# Antibody Fv mutants against Geobacillus RibF

The target is the putative bifunctional riboflavin kinase/FMN adenylyltransferase (ribF) of Geobacillus thermodenitrificans.

Target sequence, possibly a single domain: MKVHEANQGLTLPGSVVAIGAFDGVHQGHQAVLRQAVERSRQLGVESVAYTIDPPPRCRFQGSRMLTTLQEKLDRFAVLGLNHAVVAHFDERYAARRVDAFIRELTALNPREVIVGQDFRFGRNREGDVALLRRHFPVRIVQTVCCADGQRISSTRIRELIERGEWEQSTVLLGWPLSS

Starting Fv (heavy chain H:, light chain L:, each numbered sequentially): VH: QVQLQQWGAGLLKPSETLSLTCAVYGGSIDLYYWSWIRQPPGKGLEWIGYIYHYGVTDYNPSLKSRVTISVDTSKNQFSLKLNSVTAADTAVYYCAREWGLYAFDYWGQGSLVTVSS VL: DIQMTQSPTSLSASVGDRVTITCRASQGIRSWLAWYQQKPEKAPKSLIYKASSLQSGVPSRFSGSGSGTDFTLTISSLQPEDFATYYCLQYDENPWTFGQGTRLEIK

Predicted complex (target, then binder):
Amino acid sequence: MKVHEANQGLTLPGSVVAIGAFDGVHQGHQAVLRQAVERSRQLGVESVAYTIDPPPRCRFQGSRMLTTLQEKLDRFAVLGLNHAVVAHFDERYAARRVDAFIRELTALNPREVIVGQDFRFGRNREGDVALLRRHFPVRIVQTVCCADGQRISSTRIRELIERGEWEQSTVLLGWPLSS
Amino acid sequence: QVQLQQWGAGLLKPSETLSLTCAVYGGSIDLYYWSWIRQPPGKGLEWIGYIYHYGVTDYNPSLKSRVTISVDTSKNQFSLKLNSVTAADTAVYYCAREWGLYAFDYWGQGSLVTVSS
Amino acid sequence: DIQMTQSPTSLSASVGDRVTITCRASQGIRSWLAWYQQKPEKAPKSLIYKASSLQSGVPSRFSGSGSGTDFTLTISSLQPEDFATYYCLQYDENPWTFGQGTRLEIK
Repeated sequence: MKVHEANQGLTLPGSVVAIGAFDGVHQGHQAVLRQAVERSRQLGVESVAYTIDPPPRCRFQGSRMLTTLQEKLDRFAVLGLNHAVVAHFDERYAARRVDAFIRELTALNPREVIVGQDFRFGRNREGDVALLRRHFPVRIVQTVCCADGQRISSTRIRELIERGEWEQSTVLLGWPLSS
Repeated sequence: QVQLQQWGAGLLKPSETLSLTCAVYGGSIDLYYWSWIRQPPGKGLEWIGYIYHYGVTDYNPSLKSRVTISVDTSKNQFSLKLNSVTAADTAVYYCAREWGLYAFDYWGQGSLVTVSS
Repeated sequence: DIQMTQSPTSLSASVGDRVTITCRASQGIRSWLAWYQQKPEKAPKSLIYKASSLQSGVPSRFSGSGSGTDFTLTISSLQPEDFATYYCLQYDENPWTFGQGTRLEIK
């Protein structure tokens, strides 16, 4: 897997791009990322994980990261991604207009962009899936739930870890916990 | 293939309000940023501000207190108002399409606005 | 705000000459620089975007180069219709800012 900074201007002749913070690369994230790998093979193009580091919740809300950046990238590689594009998330990045993000994606020549249902981007979260669809073919991946019907999320996994519920947190995460 | 046509204010007196409108042909107004740029006689280009189709605006700090940019998506048009004009506001005013990949790729024909002394 | 400085402010050249115009940014702008041509009493016309990409319909004698802070517009063989003022624009960060312009006179 090749790793790129978002501002380095990676250009591809075609791609499938999965976008997200992917903190922990939990089973819900894995569903998105595996679709990107499978769709890229079907379309004869390369797969890209476009990821934000640190996750916005960690930057703005002080939430703990489930993985380091390197651990997240290692998990992308295990899932079979061809490229990771890493965007450094800070106040300057959060203030960028929607077209700054769209121009970065345009360089990847996406045949499909894969996002979660509630995906937002750009300054003041002005970009949404409807706007993204006007520029690219977009596939929305449904929320993945655990056996009790609750959503798999980084927040829930953090809560389980904080309570010492190691076995359940590992089941939702789908990876060994870091020591 | 996108074309911008602009019209409005020509000769103004000090303290009046400058008003210009720009119509977009051959493309939709709701995907792009739309800007006003001015050029005083014999001088360079000065960005005034933009509007995005959801009504999100940003303005040059030097003009911010006097400028309003608005959009009418039903008419595929956007407009500039500049309050309390002085002779220093005499310029050719351009509308332009603004996008993060191509910068200002389409321009209106320009409107000369003269503020008498 | 990012300040853009063009050099020279003006120049004279003959038809057939190779002409270069430079633009310097006050901070790194990666490759987010555009070049415009403006003839008297006309709107600016886009020539180059993203430092080196030629706009559709622009003659191949125009080329752009550079990254970071230093950028160059080149006209490989000057034609009579190339008499104009040339502007660079940074569009890496808001507000987007123009250079002061370079007037090209054919003589």

All structures and binding outcomes here are computed predictions, untested by experiment.

## 1. H:L101D

Problem: What happens when H:L101D replaces a CDR-H3 leucine with aspartate?

Solution: Predicted affinity is far lower, so the starting design remains the current lead. The leucine only grazes target R103 and T106, yet the mutant cannot be placed reliably on the target. Such light contacts do not explain so large a loss.

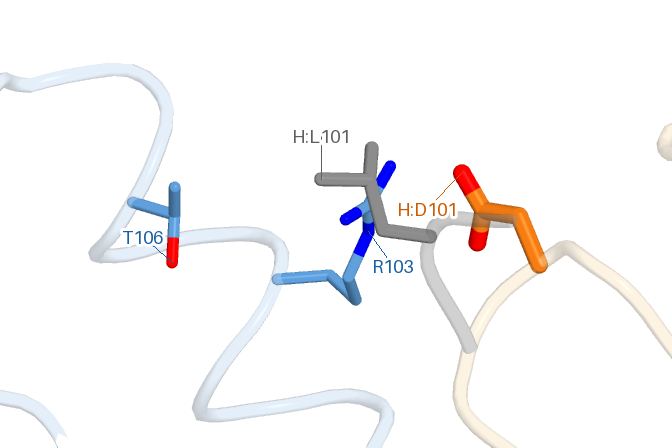
H:L101D near target R103 and T106, with the old side chain gray, the new one orange and target residues blue. In every panel, a dashed line is a polar contact in that particular model; the discussion ignores those that don't recur across predictions.

## 2. H:Y52H and L:W96Y

Problem: How does pairing H:Y52H in CDR-H2 with L:W96Y in CDR-L3 affect the design?

Solution: The pair gives much lower predicted affinity and is dropped. In the lead, H:Y52 rests against target V98, while L:W96 brushes R97 and D99. The mutant has no dependable binding pose, and this comparison cannot assign blame to either mutation.

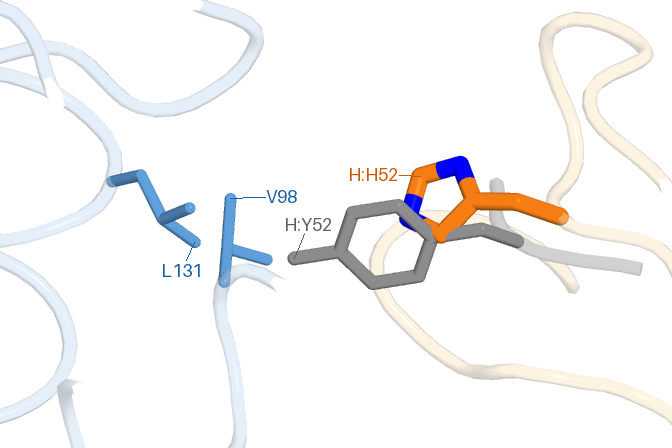
H:Y52H with target V98 and L131.

## 3. H:Y54S

Problem: H:Y54S shrinks a CDR-H2 tyrosine to serine. What follows?

Solution: Predicted affinity is higher, and this mutant becomes the current lead. Tyrosine hardly engages target E126, whereas serine hydrogen-bonds to it, probably because its hydroxyl sits at a better distance. H:Y52 shifts from target V98 to E126, and H:L101 settles against R103 and T106. H:W99 loses its packing with target I102, as does L:R30 with N7.

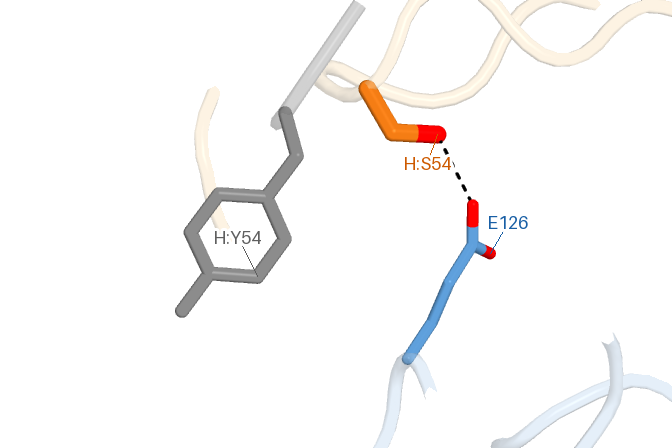
H:Y54S with target E126.

## 4. H:E98Q

Problem: What is the effect of H:E98Q, which turns a CDR-H3 acid into its amide?

Solution: The result is far lower predicted affinity, and the lead stands. Glutamate forms a salt bridge with target R97; with glutamine, no convincing complex emerges. Since the side chains are similar in size, the negative charge is probably what matters.

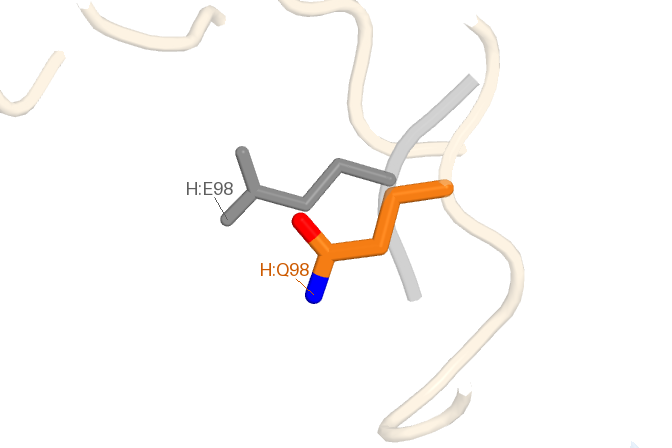
H:E98Q, with the old binder overlaid on the new pose.

## 5. H:E98D

Problem: How does H:E98D, a shorter acid at the same position, compare?

Solution: Predicted affinity is slightly higher, and the mutation is carried forward. Aspartate keeps the salt bridge to target R97 but lies near the negative D99, which may limit the benefit. Elsewhere, target R123 gains packing from H:V56 and a hydrogen bond from the H:T57 backbone.

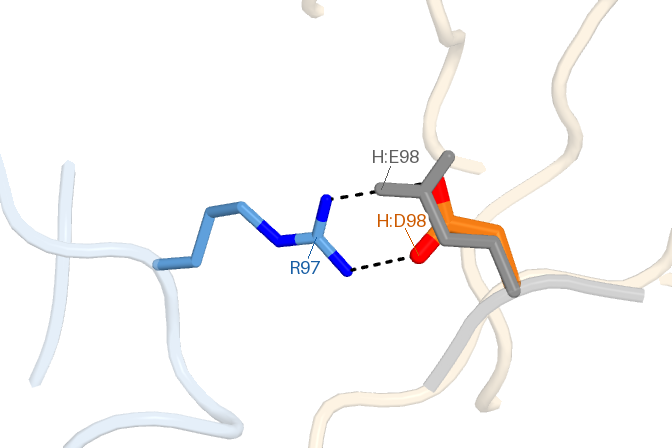
H:E98D with target R97.

## 6. H:Y33D

Problem: In CDR-H1, H:Y33D exchanges tyrosine for aspartate. How does it fare?

Solution: This mutant has far lower predicted affinity and is set aside. Tyrosine lies across target R97, V98 and D99 and hydrogen-bonds to the V98 backbone. Aspartate yields no trustworthy pose, plausibly because it removes that broad contact and brings negative charge toward D99.

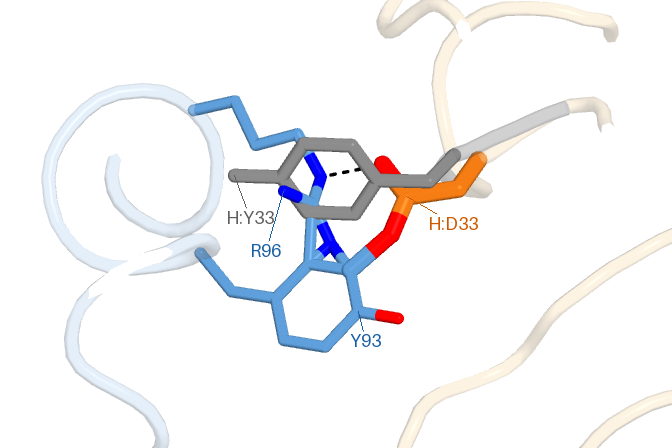
H:Y33D with target Y93 and R96, the old binder overlaid on the new pose.

## 7. H:V56W

Problem: What does H:V56W do by placing a large ring in CDR-H2?

Solution: Predicted affinity is about the same, so the lead keeps valine. Valine sits against target R123 and E126. Tryptophan preserves those contacts, reaches N124 and hydrogen-bonds to E126, but H:L101 loses its packing with target T106. The gains and the loss may cancel.

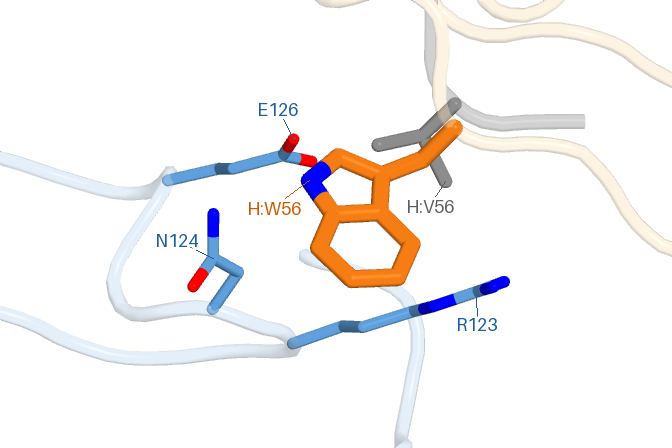
H:V56W with target R123, N124 and E126.

## 8. H:V56S

Problem: What does H:V56S do by placing a small polar residue there?

Solution: There is little change in predicted affinity, and valine stays. Serine trades packing against target R123 and E126 for hydrogen bonds to N124 and E126. The exchange appears even, although H:S54 now also presses against target E126 and L:Y91 against R103.

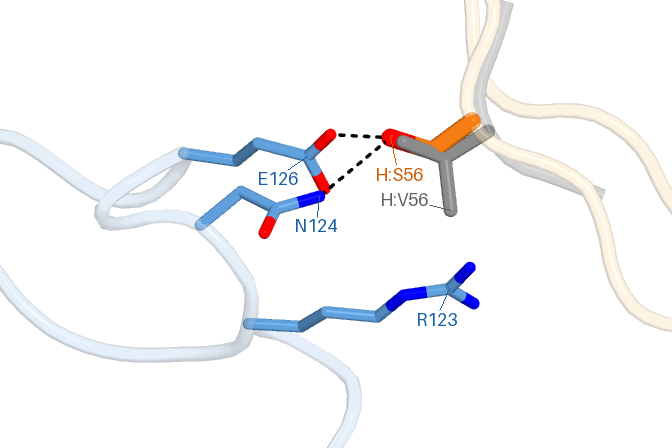
H:V56S with target R123, N124 and E126.

## 9. H:V56T

Problem: H:V56T swaps one of valine's methyl groups for a hydroxyl. What results?

Solution: Higher predicted affinity makes this the current lead. Threonine retains packing against target R123 while hydrogen-bonding to N124 and E126, and H:S54 gains packing with E126. The combination likely matters, since serine lacks the R123 contact and tryptophan lacks the hydrogen bond to N124.

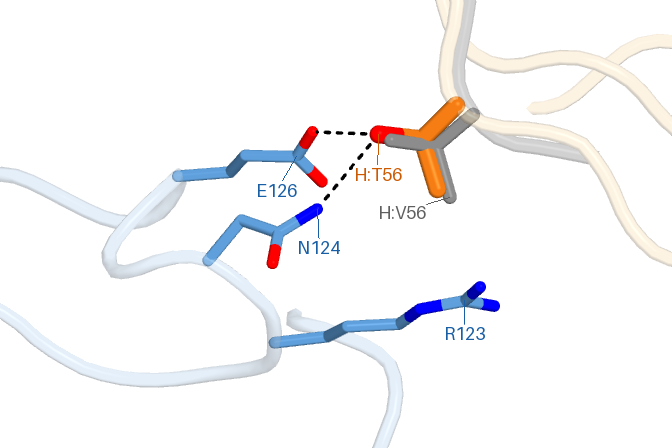
H:V56T with target R123, N124 and E126.

## 10. H:L31Q

Problem: How does the design respond to H:L31Q, a polar substitution in CDR-H1?

Solution: Predicted affinity holds roughly steady, and the mutation is not kept. Glutamine leans on target R134 just as leucine does. H:W99 picks up a contact with target L131, without evident benefit.

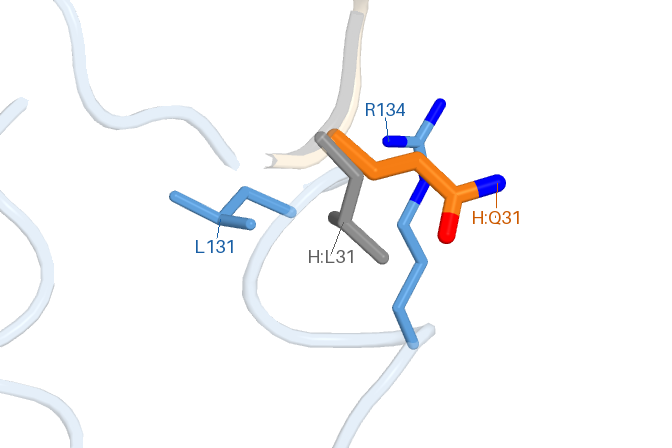
H:L31Q with target L131 and R134.

## 11. L:D92W

Problem: What happens when L:D92W replaces a CDR-L3 aspartate with tryptophan?

Solution: Predicted affinity barely moves, and the lead is retained. The salt bridge to target R103 gives way to a glancing contact, and the H:G100 backbone loses its hydrogen bond to that arginine. In possible compensation, the positive L:R30 is no longer close to R103, H:Y32 hydrogen-bonds to target R134, and H:W99 meets L131.

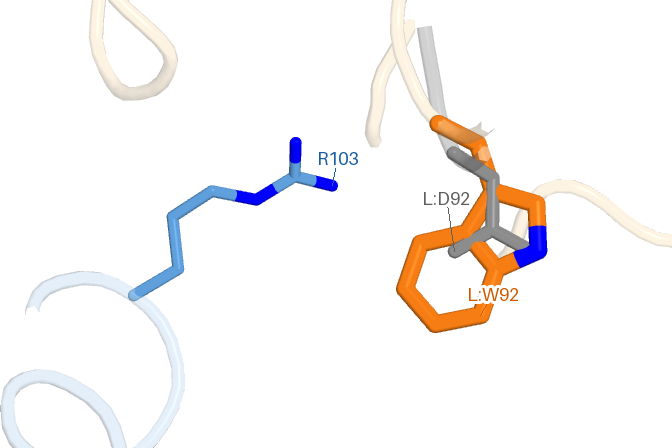
L:D92W with target R103.

## 12. H:L31F

Problem: How does the design respond to H:L31F, an aromatic substitution in CDR-H1?

Solution: Predicted affinity is higher, and the mutation joins the current lead. Leucine packs only against target R134, while phenylalanine also covers A130 and L131, a nonpolar patch that seems to suit a broad ring. H:W99 gains contact with L131 too, but it does so in the H:L31Q mutant without benefit, making the new ring the likelier cause.

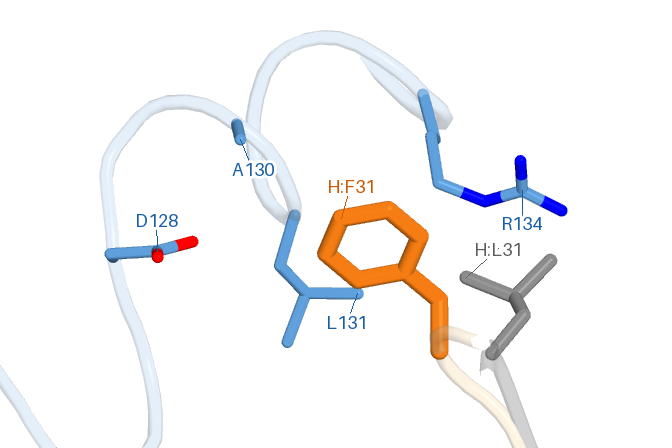
H:L31F with target D128, A130, L131 and R134.

## 13. H:L101N

Problem: H:L101N puts a neutral amide in CDR-H3. What is the effect?

Solution: The mutant has lower predicted affinity, so leucine stays. In this lead, leucine fits against target R103 and T106; asparagine only skims them and I102. Packing between H:T56 and target E126 disappears, along with the L:D92 backbone hydrogen bond to R103, although H:W99 regains I102. Together with H:L101D, this suggests the position favors a hydrophobic side chain.

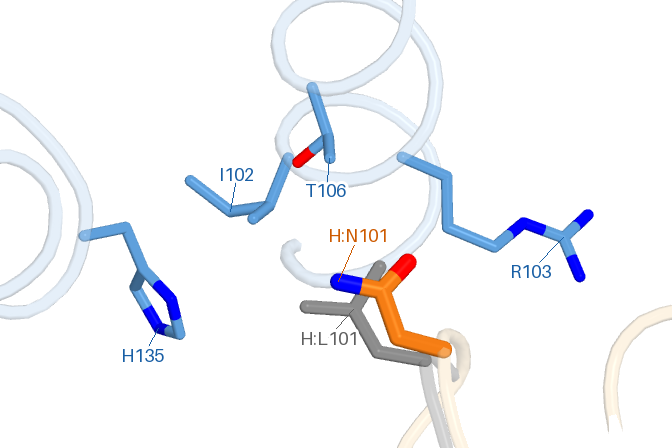
H:L101N with target I102, R103, T106 and H135.

## 14. H:F31Y

Problem: What comes of adding a hydroxyl to the CDR-H1 ring through H:F31Y?

Solution: Predicted affinity is essentially unchanged, and phenylalanine remains. Both rings cover target A130, L131 and R134, consistent with the aromatic surface doing the work.

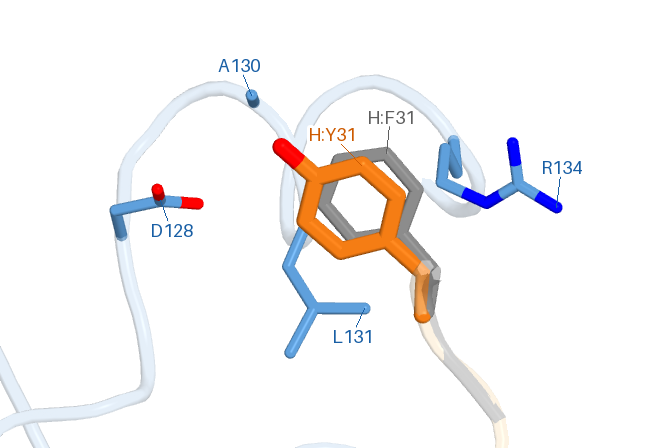
H:F31Y with target D128, A130, L131 and R134.

## 15. L:W96Y

Problem: How does the CDR-L3 mutation L:W96Y behave alone?

Solution: The mutant roughly matches the lead in predicted affinity and is not adopted. Tryptophan makes only faint contact with target R97 and R103, whereas tyrosine rests against R97 and hydrogen-bonds to it. H:W99 gains packing with target I102 and L:Y91 with R103, while the L:D92 backbone loses its hydrogen bond to R103. This tolerance points to H:Y52H as the trouble in mutant 2, though the lead has since changed.

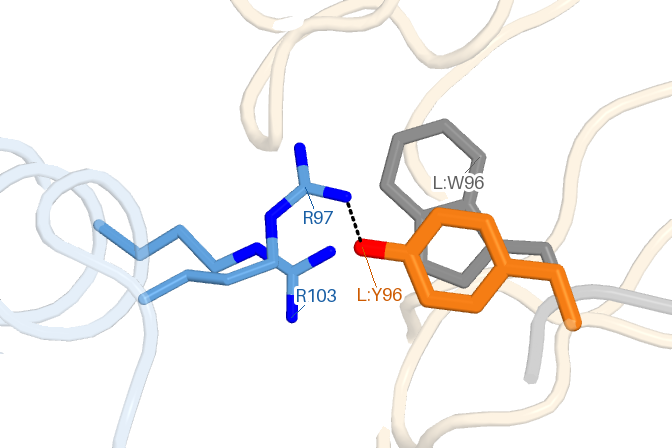
L:W96Y with target R97 and R103.

## The final design and what the target favors

The best design carries H:L31F, H:Y54S, H:V56T and H:E98D. Its interface is modelled with confidence, and its predicted affinity is far higher than the starting design's.

Final sequence: VH: QVQLQQWGAGLLKPSETLSLTCAVYGGSIDFYYWSWIRQPPGKGLEWIGYIYHSGTTDYNPSLKSRVTISVDTSKNQFSLKLNSVTAADTAVYYCARDWGLYAFDYWGQGSLVTVSS VL: DIQMTQSPTSLSASVGDRVTITCRASQGIRSWLAWYQQKPEKAPKSLIYKASSLQSGVPSRFSGSGSGTDFTLTISSLQPEDFATYYCLQYDENPWTFGQGTRLEIK

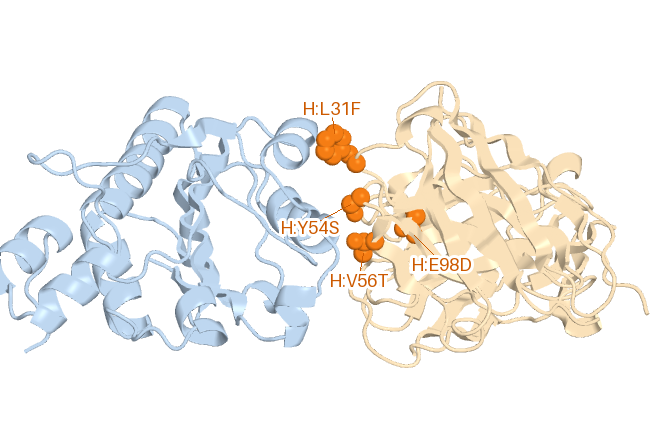
The final complex, with the target pale blue, the binder pale orange and side chains that differ from the start as orange spheres.

The predictions favor an acid at H:98 to pair with target R97, with aspartate slightly ahead, and tyrosine at H:33 to cover target R97, V98 and D99. They also favor an aromatic ring at H:31 over target A130, L131 and R134, and leucine at H:101 against target R103 and T106. The target loop bearing R123, N124 and E126 is best met by small hydroxyl-bearing residues: serine at H:54 and threonine at H:56.

L:92 and L:96 tolerate the substitutions tried, and extra contacts alone do not ensure higher predicted affinity. The models argue against neutralizing H:98, replacing H:Y33 with aspartate, making H:101 polar and, less certainly, putting histidine at H:52.